# Shaping a minibinder against an acyl-CoA thioester hydrolase

The starting design is a 71-residue minibinder that lays its first strand along a strand of its target, an acyl-CoA thioester hydrolase from Bacteroidota. Every structure and outcome here is a prediction, with no laboratory measurement behind it.

Target, possibly one domain of the protein: MNKELQSLHTVRFSDCDLFGHLNNARYLDYFLNAREDHLRNHYEMDLSTYYQQGVGWVVGSHEINYIKPAKYNEQICIKSSLIKASEQYLLVELQMLDAGQSAIKAVMWTRFIPVDVKTGRRANHSTSFMEFAKSIELENTFADGTIKERIVRLLTERKISLNA

Starting binder: GSRFEITPGGYPDREARRVVYAAANAAPFGVTLTVTPDFDDPDEVTIVLVTESDDSDDRTERTVRLPRVRR

Structure prediction before any mutation:
Amino acid sequence: MNKELQSLHTVRFSDCDLFGHLNNARYLDYFLNAREDHLRNHYEMDLSTYYQQGVGWVVGSHEINYIKPAKYNEQICIKSSLIKASEQYLLVELQMLDAGQSAIKAVMWTRFIPVDVKTGRRANHSTSFMEFAKSIELENTFADGTIKERIVRLLTERKISLNA
Amino acid sequence: GSRFEITPGGYPDREARRVVYAAANAAPFGVTLTVTPDFDDPDEVTIVLVTESDDSDDRTERTVRLPRVRR
Repeated sequence: MNKELQSLHTVRFSDCDLFGHLNNARYLDYFLNAREDHLRNHYEMDLSTYYQQGVGWVVGSHEINYIKPAKYNEQICIKSSLIKASEQYLLVELQMLDAGQSAIKAVMWTRFIPVDVKTGRRANHSTSFMEFAKSIELENTFADGTIKERIVRLLTERKISLNA
Repeated sequence: GSRFEITPGGYPDREARRVVYAAANAAPFGVTLTVTPDFDDPDEVTIVLVTESDDSDDRTERTVRLPRVRR
């Protein structure tokens, strides 16, 4: 099962600042929308179906590092992976790259907290959801560290690959 | 007591989302922005915003408190 999902997107006029760069707030939208689409298209996980069953997710945290701007009309690639799952949260890594994936533009770690839609209070993931989440969780050594450490590794790996 | 609304996009309400988006637009390149909304209080959303430089140990933190939206 592919646990590193990706899609191509074009940076749209209405999402850019006066310098023709994607607004830094819009990175959040591009990332979150892409993750929802990745889940629907690759895992048949439709968030609206869970919402109708009384389960939603809210942002428990974002950690985002802006490395390079994305420009108006540029085609960019968004990659996403579930890097840690527990009964209390999901940790998702998102990366924005140029279309050729030669350069990283931004990295985001988002914790998603399950909530009971009726009460809005924190809930735990069900046993069946945890089985699904573990089935798509990417095996890794970095989720317990910091995003800064992860970014250093990502950039180092690209430099080694490009120089080989 | 108050009720709160779960806003599409994973934030507790529209005002919390606006605060997060303003912080993101203000974040420079070469900085990590950390955003932590706390929605456990039924009457108040607390949003902690942390900015950390990639090149130094410089760190800033601020907290925004908002009433929960009831609509």

Binder G30, L33 and V35 form backbone hydrogen bonds with target Y66, I64 and H62. The binder's first helix rests Y21, A24 and N25 against target A25, while its loops bring Y11, F29 and F39 to the interface.

Below, residues belong to the binder unless marked as the target's. Each mutant is made from, and compared with, the incumbent, the best design so far.

## 1. F29->Y and T32->H

Where does this mutant stand against the incumbent in predicted binding?

Behind it. Loop residue F29 lies against target Y66, I67, K68 and P69, whereas the more polar tyrosine keeps only target Y66 and P69. On the first strand, histidine trades threonine's hydrogen bond to target N65 for one to target E63 and reaches target I147 and K148. Either loss could be responsible.

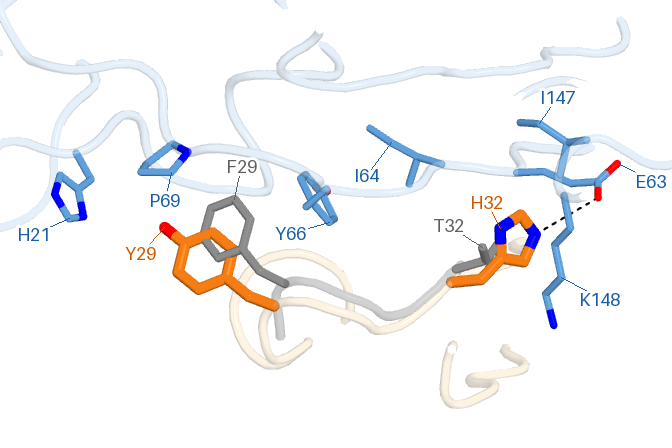
F29->Y and T32->H near target E63, Y66 and P69, with old side chains gray, new ones orange and target residues blue. In every panel, a dashed line is a polar contact in that particular model; the text goes by what most predictions agree on, which may be fewer bonds.

## 2. I6->L and G30->N

Would these mutations make a stronger or a weaker candidate?

Far weaker, the prediction suggests. In the incumbent, loop residue I6 touches target V117 and G30 pairs with target Y66. The mutant cannot be placed reliably, so its contacts offer no explanation. The start of the strand may need glycine's small size, but leucine's different branching could also matter.

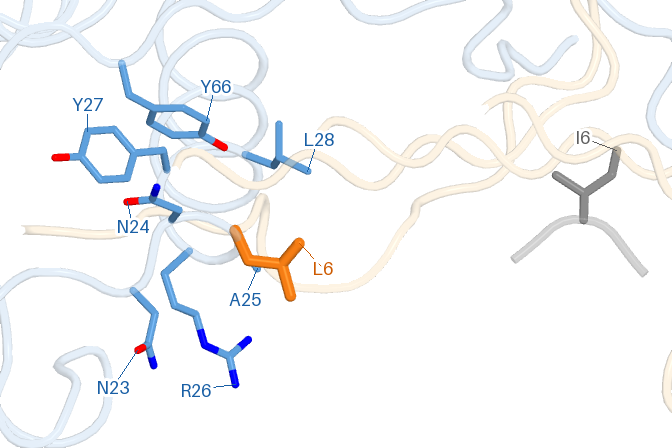
I6->L, laid onto the incumbent's pose, with target N23 through L28 and Y66.

## 3. F4->I and L33->K

If built, would this mutant beat the incumbent?

Probably not; it is predicted to fall short. Isoleucine reaches target G120 from a loop where F4 has no steady partner. Lysine preserves the strand's backbone bond to target I64 but loses leucine's packing against it, plausibly because a charged side chain is a poor neighbour for a hydrophobic one.

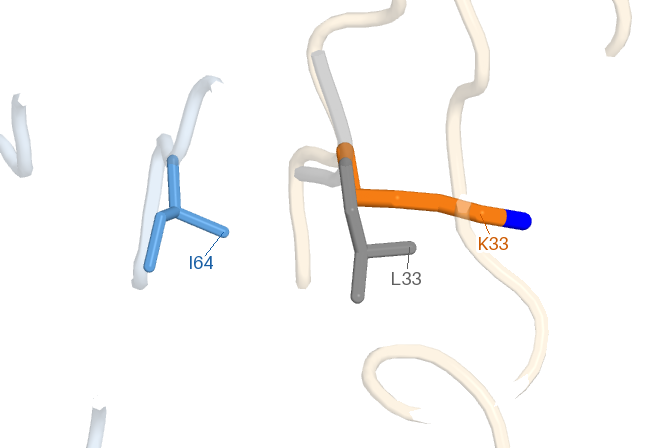
L33->K beside target I64.

## 4. N25->M

How does predicted affinity change with this mutation?

It holds about steady, and the incumbent stays. From the helix, N25 hydrogen-bonds to the backbone of target N24 and A25. Methionine gives up that bonding and rests against target N23 and A25, while I6 and P8 pick up target Y51 and E36. Added packing may offset the lost polar contacts.

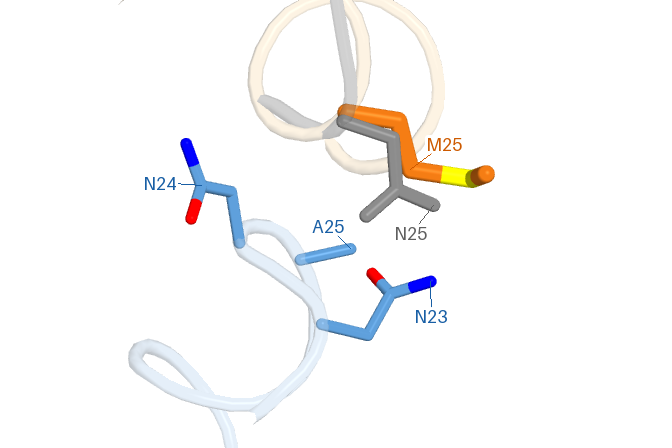
N25->M beside target N23, N24 and A25.

## 5. G10->E and F39->L

What happens to affinity when these two loop mutations are introduced?

Computed affinity falls. Glutamate, like glycine, only grazes target W57, V58 and V59. Leucine retains the contacts of F39 with target V58 and I113 but no longer reaches target R122. The larger, flat ring may fill this patch better, though losing glycine's flexibility could contribute.

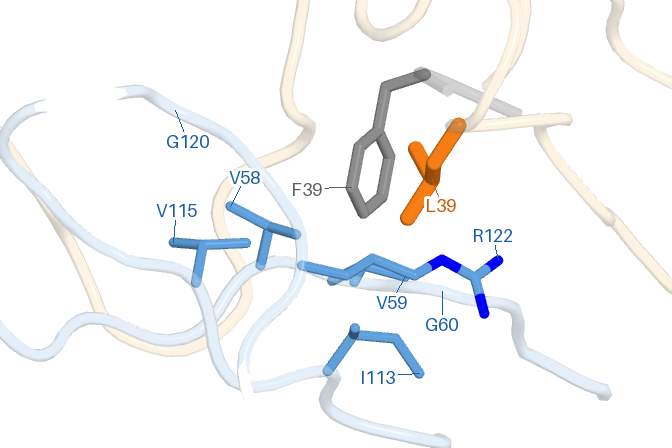
F39->L among target V58, I113 and R122.

## 6. G10->S and F29->Y

In which direction, if any, does predicted binding move with this pair?

Sharply downward. No dependable pose emerges to compare with the incumbent, where G10 skims target W57 to V59 and F29 covers target Y66 to P69. Both mutants carrying F29->Y fare poorly, which casts suspicion on the added hydroxyl, but each also has a second mutation.

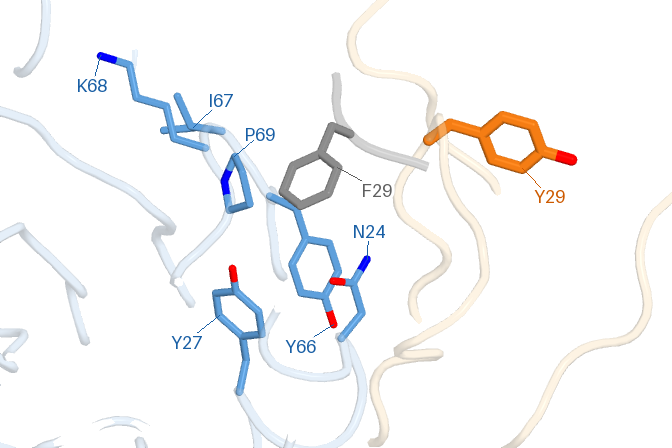
F29->Y, laid onto the incumbent's pose, with target Y66 through P69.

## 7. I6->W

Where does this single mutant rank beside the incumbent?

Far behind in predicted binding. I6 touches target V117, while the tryptophan mutant has no trustworthy placement. The loss belongs to this position alone, and a reasonable inference is that the bulky indole does not fit where the loop meets the target.

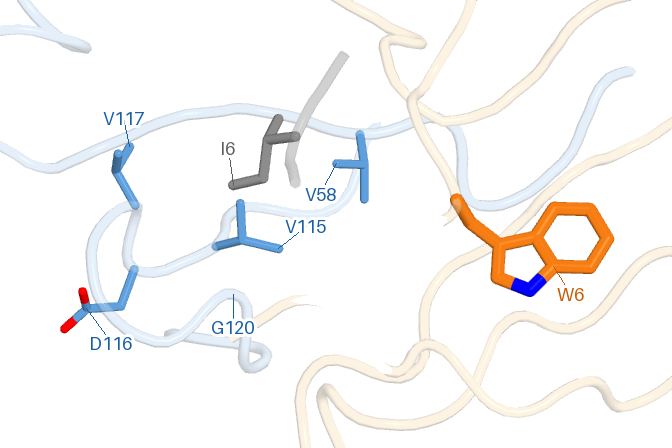
I6->W, laid onto the incumbent's pose, with target V58, V115 and V117.

## 8. V31->S and T36->D

Is a binder with these first-strand mutations a stronger or a weaker candidate?

Far stronger, by prediction, and it becomes the incumbent. V31 only brushes the target strand, whereas S31 uses its backbone to hydrogen-bond with target N65 and Y66. Position 36 remains in marginal contact with target S61. Elsewhere, I6 gains target Y51 and V115, and the A24 backbone bonds to target N24. Serine may let the strands pair more closely, although its effect cannot be separated from aspartate's.

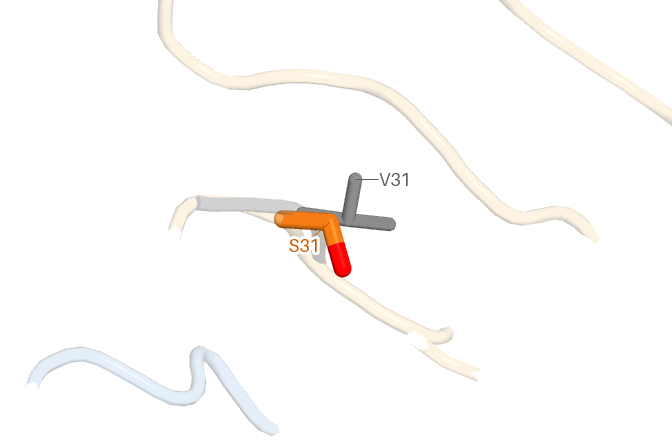
V31->S, with no target residue close enough to draw.

## 9. T51->I

Would this mutant, once made, outdo the incumbent?

Probably not; their predicted binding is about even, so T51 stays. Neither side chain at this second-strand position makes a lasting target contact, which may explain the indifference. The bond from A24 to target N24 disappears at no evident cost.

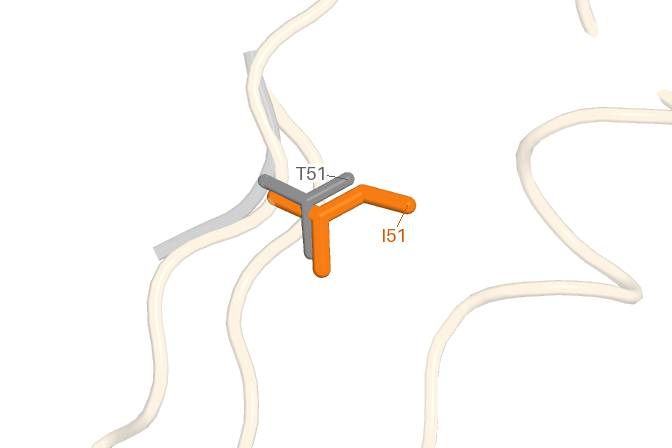
T51->I, with no target residue near enough to show.

## 10. R3->A and P8->V

What change in predicted affinity follows from these loop mutations?

It rises, and both are carried forward. R3 hardly meets target K118 and T119, whereas alanine settles against target T119. Position 8 moves from target L47 to target Y51 and G56. F4 now forms a backbone bond with target T119 and leans on target R121, and R68 bonds to target G120, though I6 loses target Y51. Removing a long, positive side chain may help the loop approach this basic stretch.

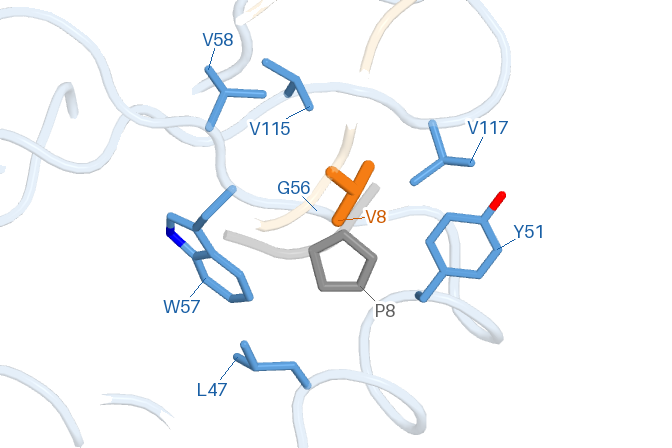
P8->V near target L47, Y51 and G56.

## 11. A3->R and V48->I

What becomes of affinity when this pair enters the binder?

Predicted affinity falls. The restored arginine loses alanine's contact with target T119, and F4 lets go of target T119 and R121. Position 48, on the second strand, has no steady target partner before or after, so the contacts point toward the arginine.

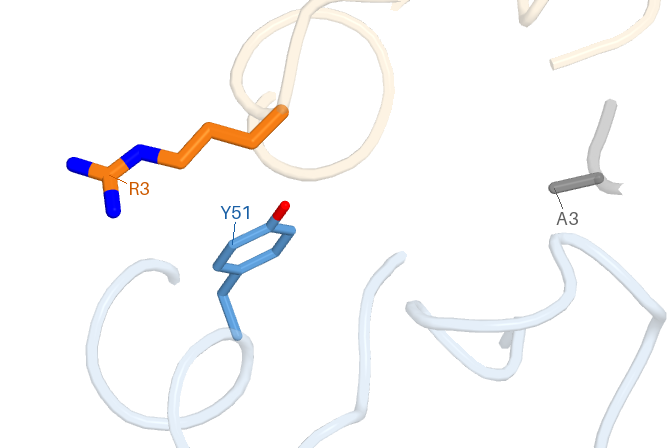
A3->R with target Y51, the old binder laid onto the new pose.

## 12. A3->R and Y21->L

Which way does modelled binding go for this mutant?

Downward. Positions 3 and 4 again lose their hold on target T119. On the helix, Y21 spans target A25, L28 and D29 and hydrogen-bonds to that aspartate. Leucine, shorter and without a hydroxyl, keeps only target A25. Both mutations may contribute.

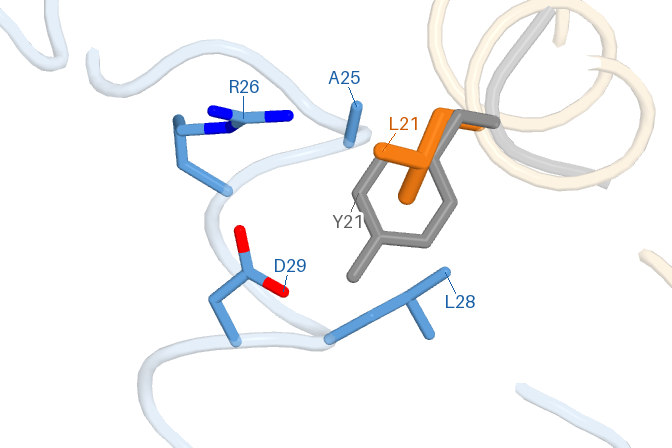
Y21->L beside target A25, L28 and D29.

## 13. G10->D and V20->Q

Where do these mutations leave the design relative to the incumbent?

Far behind in computed binding. The incumbent's G10 makes a backbone bond with target V59, which aspartate loses. On the helix, glutamine merely skirts target L28 and H62, as valine does. The pose shifts, and F4 leaves target T119 and R121. The loop may depend on a backbone shape that glycine adopts most easily, though neither mutation is tested alone.

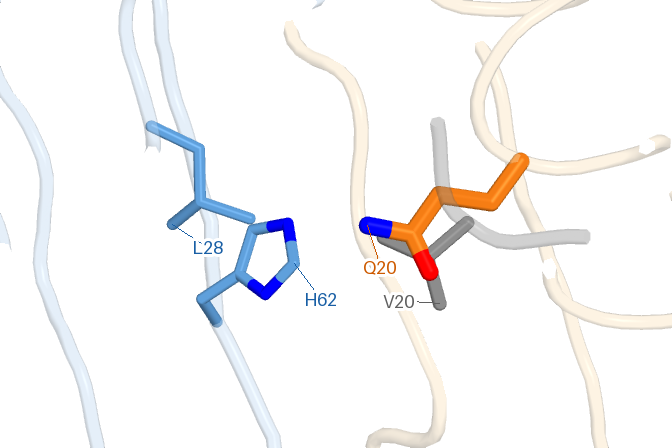
V20->Q near target L28 and H62.

## 14. G10->F and F39->W

Do these two aromatic replacements give a stronger or a weaker candidate?

Weaker, as modelled. F10 touches target V59 but lacks glycine's backbone bond to it. F39 sits against target V58, I113 and V115, whereas tryptophan leaves that hydrophobic patch and only grazes target V59. Extra bulk seems no substitute for fit.

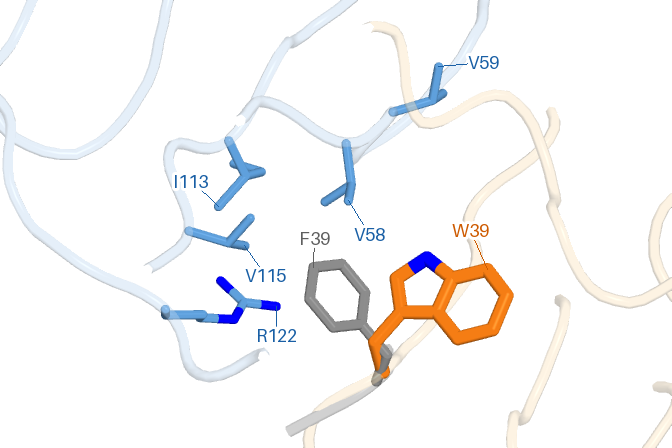
F39->W with target V58, V59, I113 and V115.

## 15. A3->R

Built with this mutation alone, would the binder surpass the incumbent?

Probably not; it is expected to bind less well. Position 3 loses target T119, F4 loses target T119 and R121, and V8 loses target G56. New packing of F39 and D40 against target R122 does not compensate. This isolates alanine's advantage over arginine, whose length or repulsion from target K118 and R121 may unsettle the loop.

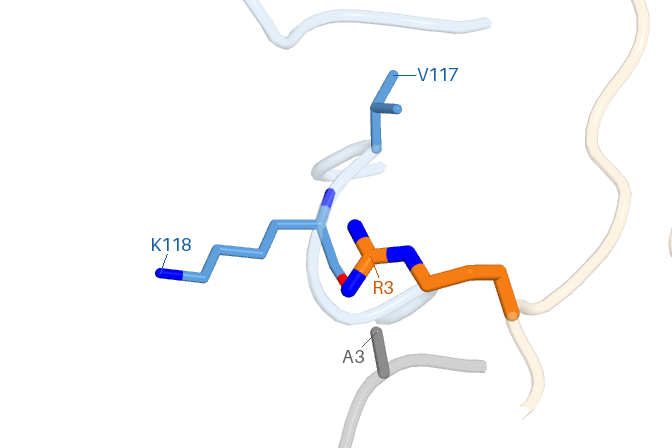
A3->R with target V117 and K118, the old binder laid onto the new pose.

## 16. T32->W and D54->Q

How does predicted affinity respond to this pair?

It falls steeply. T32 on the strand and D54 in a loop both hydrogen-bond to target N65. Glutamine keeps its bond, while tryptophan replaces threonine's with packing against target N65, I147, K148 and I151, and V35 stops packing against target H62. As with histidine, a large ring here may disturb the paired strands, although removing the charge of D54 could also hurt.

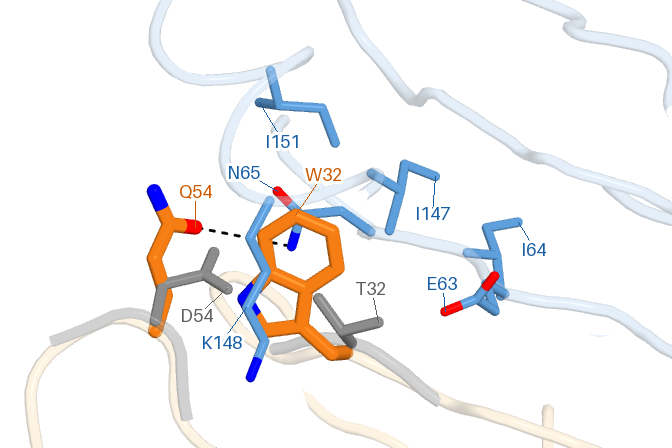
T32->W and D54->Q near target N65, I147, K148 and I151.

## 17. F4->K and A24->Y

What do these mutations do to affinity for the target?

Predicted affinity drops sharply. Lysine abandons the contacts of F4 with target T119 and R121. On the helix, A24 touches just target A25, while tyrosine also reaches target L28, H62 and I64. The pose shifts, however, and I6 and V8 lose contacts. Tyrosine may wedge the binder out of position, or lysine may release the loop.

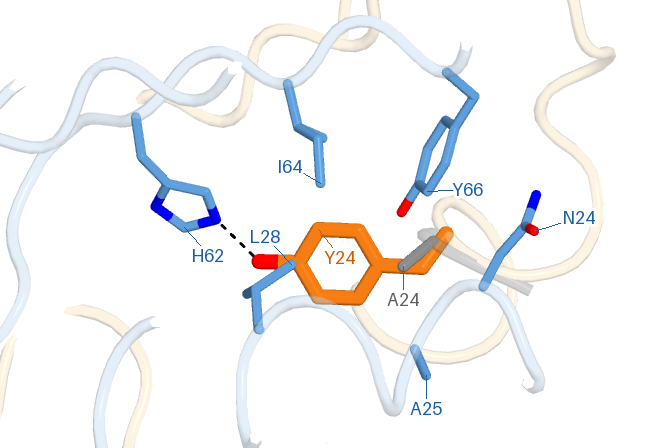
A24->Y among target A25, L28, H62 and I64.

## 18. F39->L and E52->D

In what direction does computed binding shift with these smaller side chains?

Downward. Leucine loses the packing of F39 against target V58, I113 and V115. On the second strand, aspartate keeps glutamate's charge but loses its salt bridge to target K148, presumably for lack of reach. F4 also slips off target T119, and the cost cannot be divided between the mutations.

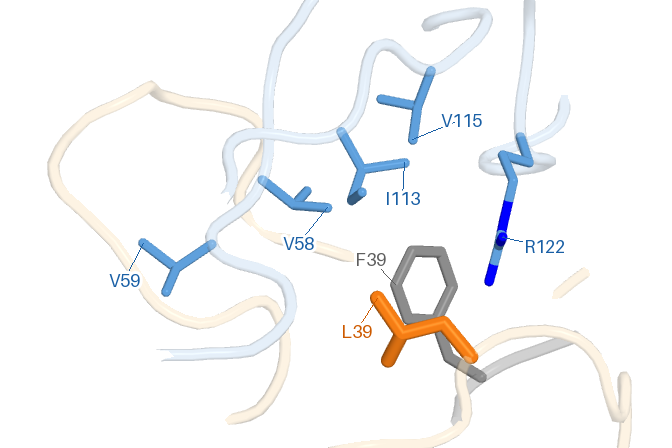
F39->L with target V58, I113 and V115.

## 19. P37->I

Where does this mutant stand relative to the incumbent?

Ahead in predicted binding, so it takes over. P37, on the first strand, rests against target G60 and S61, whereas isoleucine forms a backbone hydrogen bond with target G60. Proline has no amide hydrogen to donate, so replacing it plausibly extends the strand pairing. Y11, P12 and F29 also gain contacts with target L32, V58 and N24, respectively.

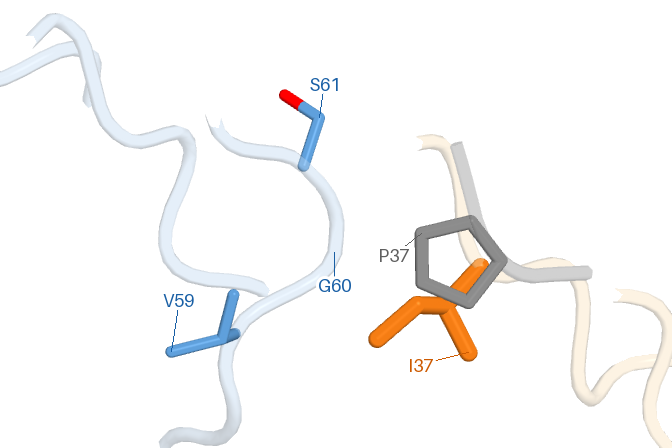
P37->I beside target V59, G60 and S61.

## What does this target want from a binder?

The best design carries R3->A, P8->V, V31->S, T36->D and P37->I. It is predicted to bind far better than the start, with a confidently modelled interface.

Final binder: GSAFEITVGGYPDREARRVVYAAANAAPFGSTLTVDIDFDDPDEVTIVLVTESDDSDDRTERTVRLPRVRR

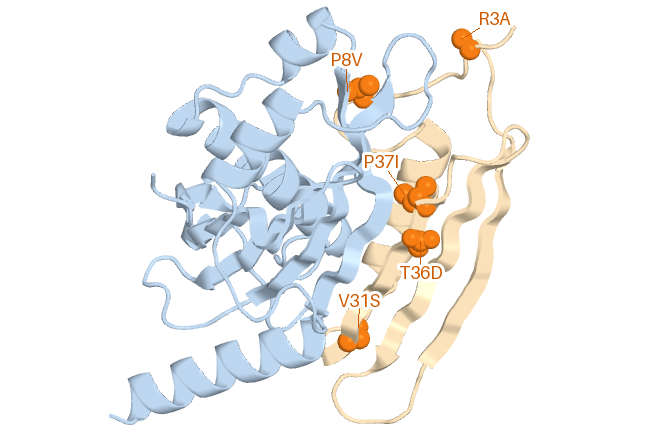
The final complex, with the target pale blue, the binder pale orange and side chains that differ from the start as orange spheres.

The predictions favor extended backbone pairing, from binder positions 30, 31, 33, 35 and 37 to the target strand between G60 and Y66. The best version has glycine at 30, serine at 31 (tested only alongside aspartate at 36), a small hydrogen-bonding threonine at 32, hydrophobic leucine at 33 and isoleucine in place of proline at 37.

They also favor an N-terminal loop lying close to the target, with small alanine at 3, F4 against target T119 and R121, medium-sized hydrophobic residues at 6 and 8, and glycine at 10. Aromatic Y11, Y21, F29 and F39 supply packing, a small A24 seats the helix, and D40 and E52 pair with target R122 and K148.

The clearest things to avoid, each tested singly, are arginine at 3, tryptophan at 6 and proline at 37. Paired mutations argue more tentatively against replacing G10, G30, Y21, F29 or F39, putting large rings at 24 or 32, or placing lysine at 4 or 33. Across these predictions, added backbone hydrogen bonds accompany improvement more reliably than added bulk.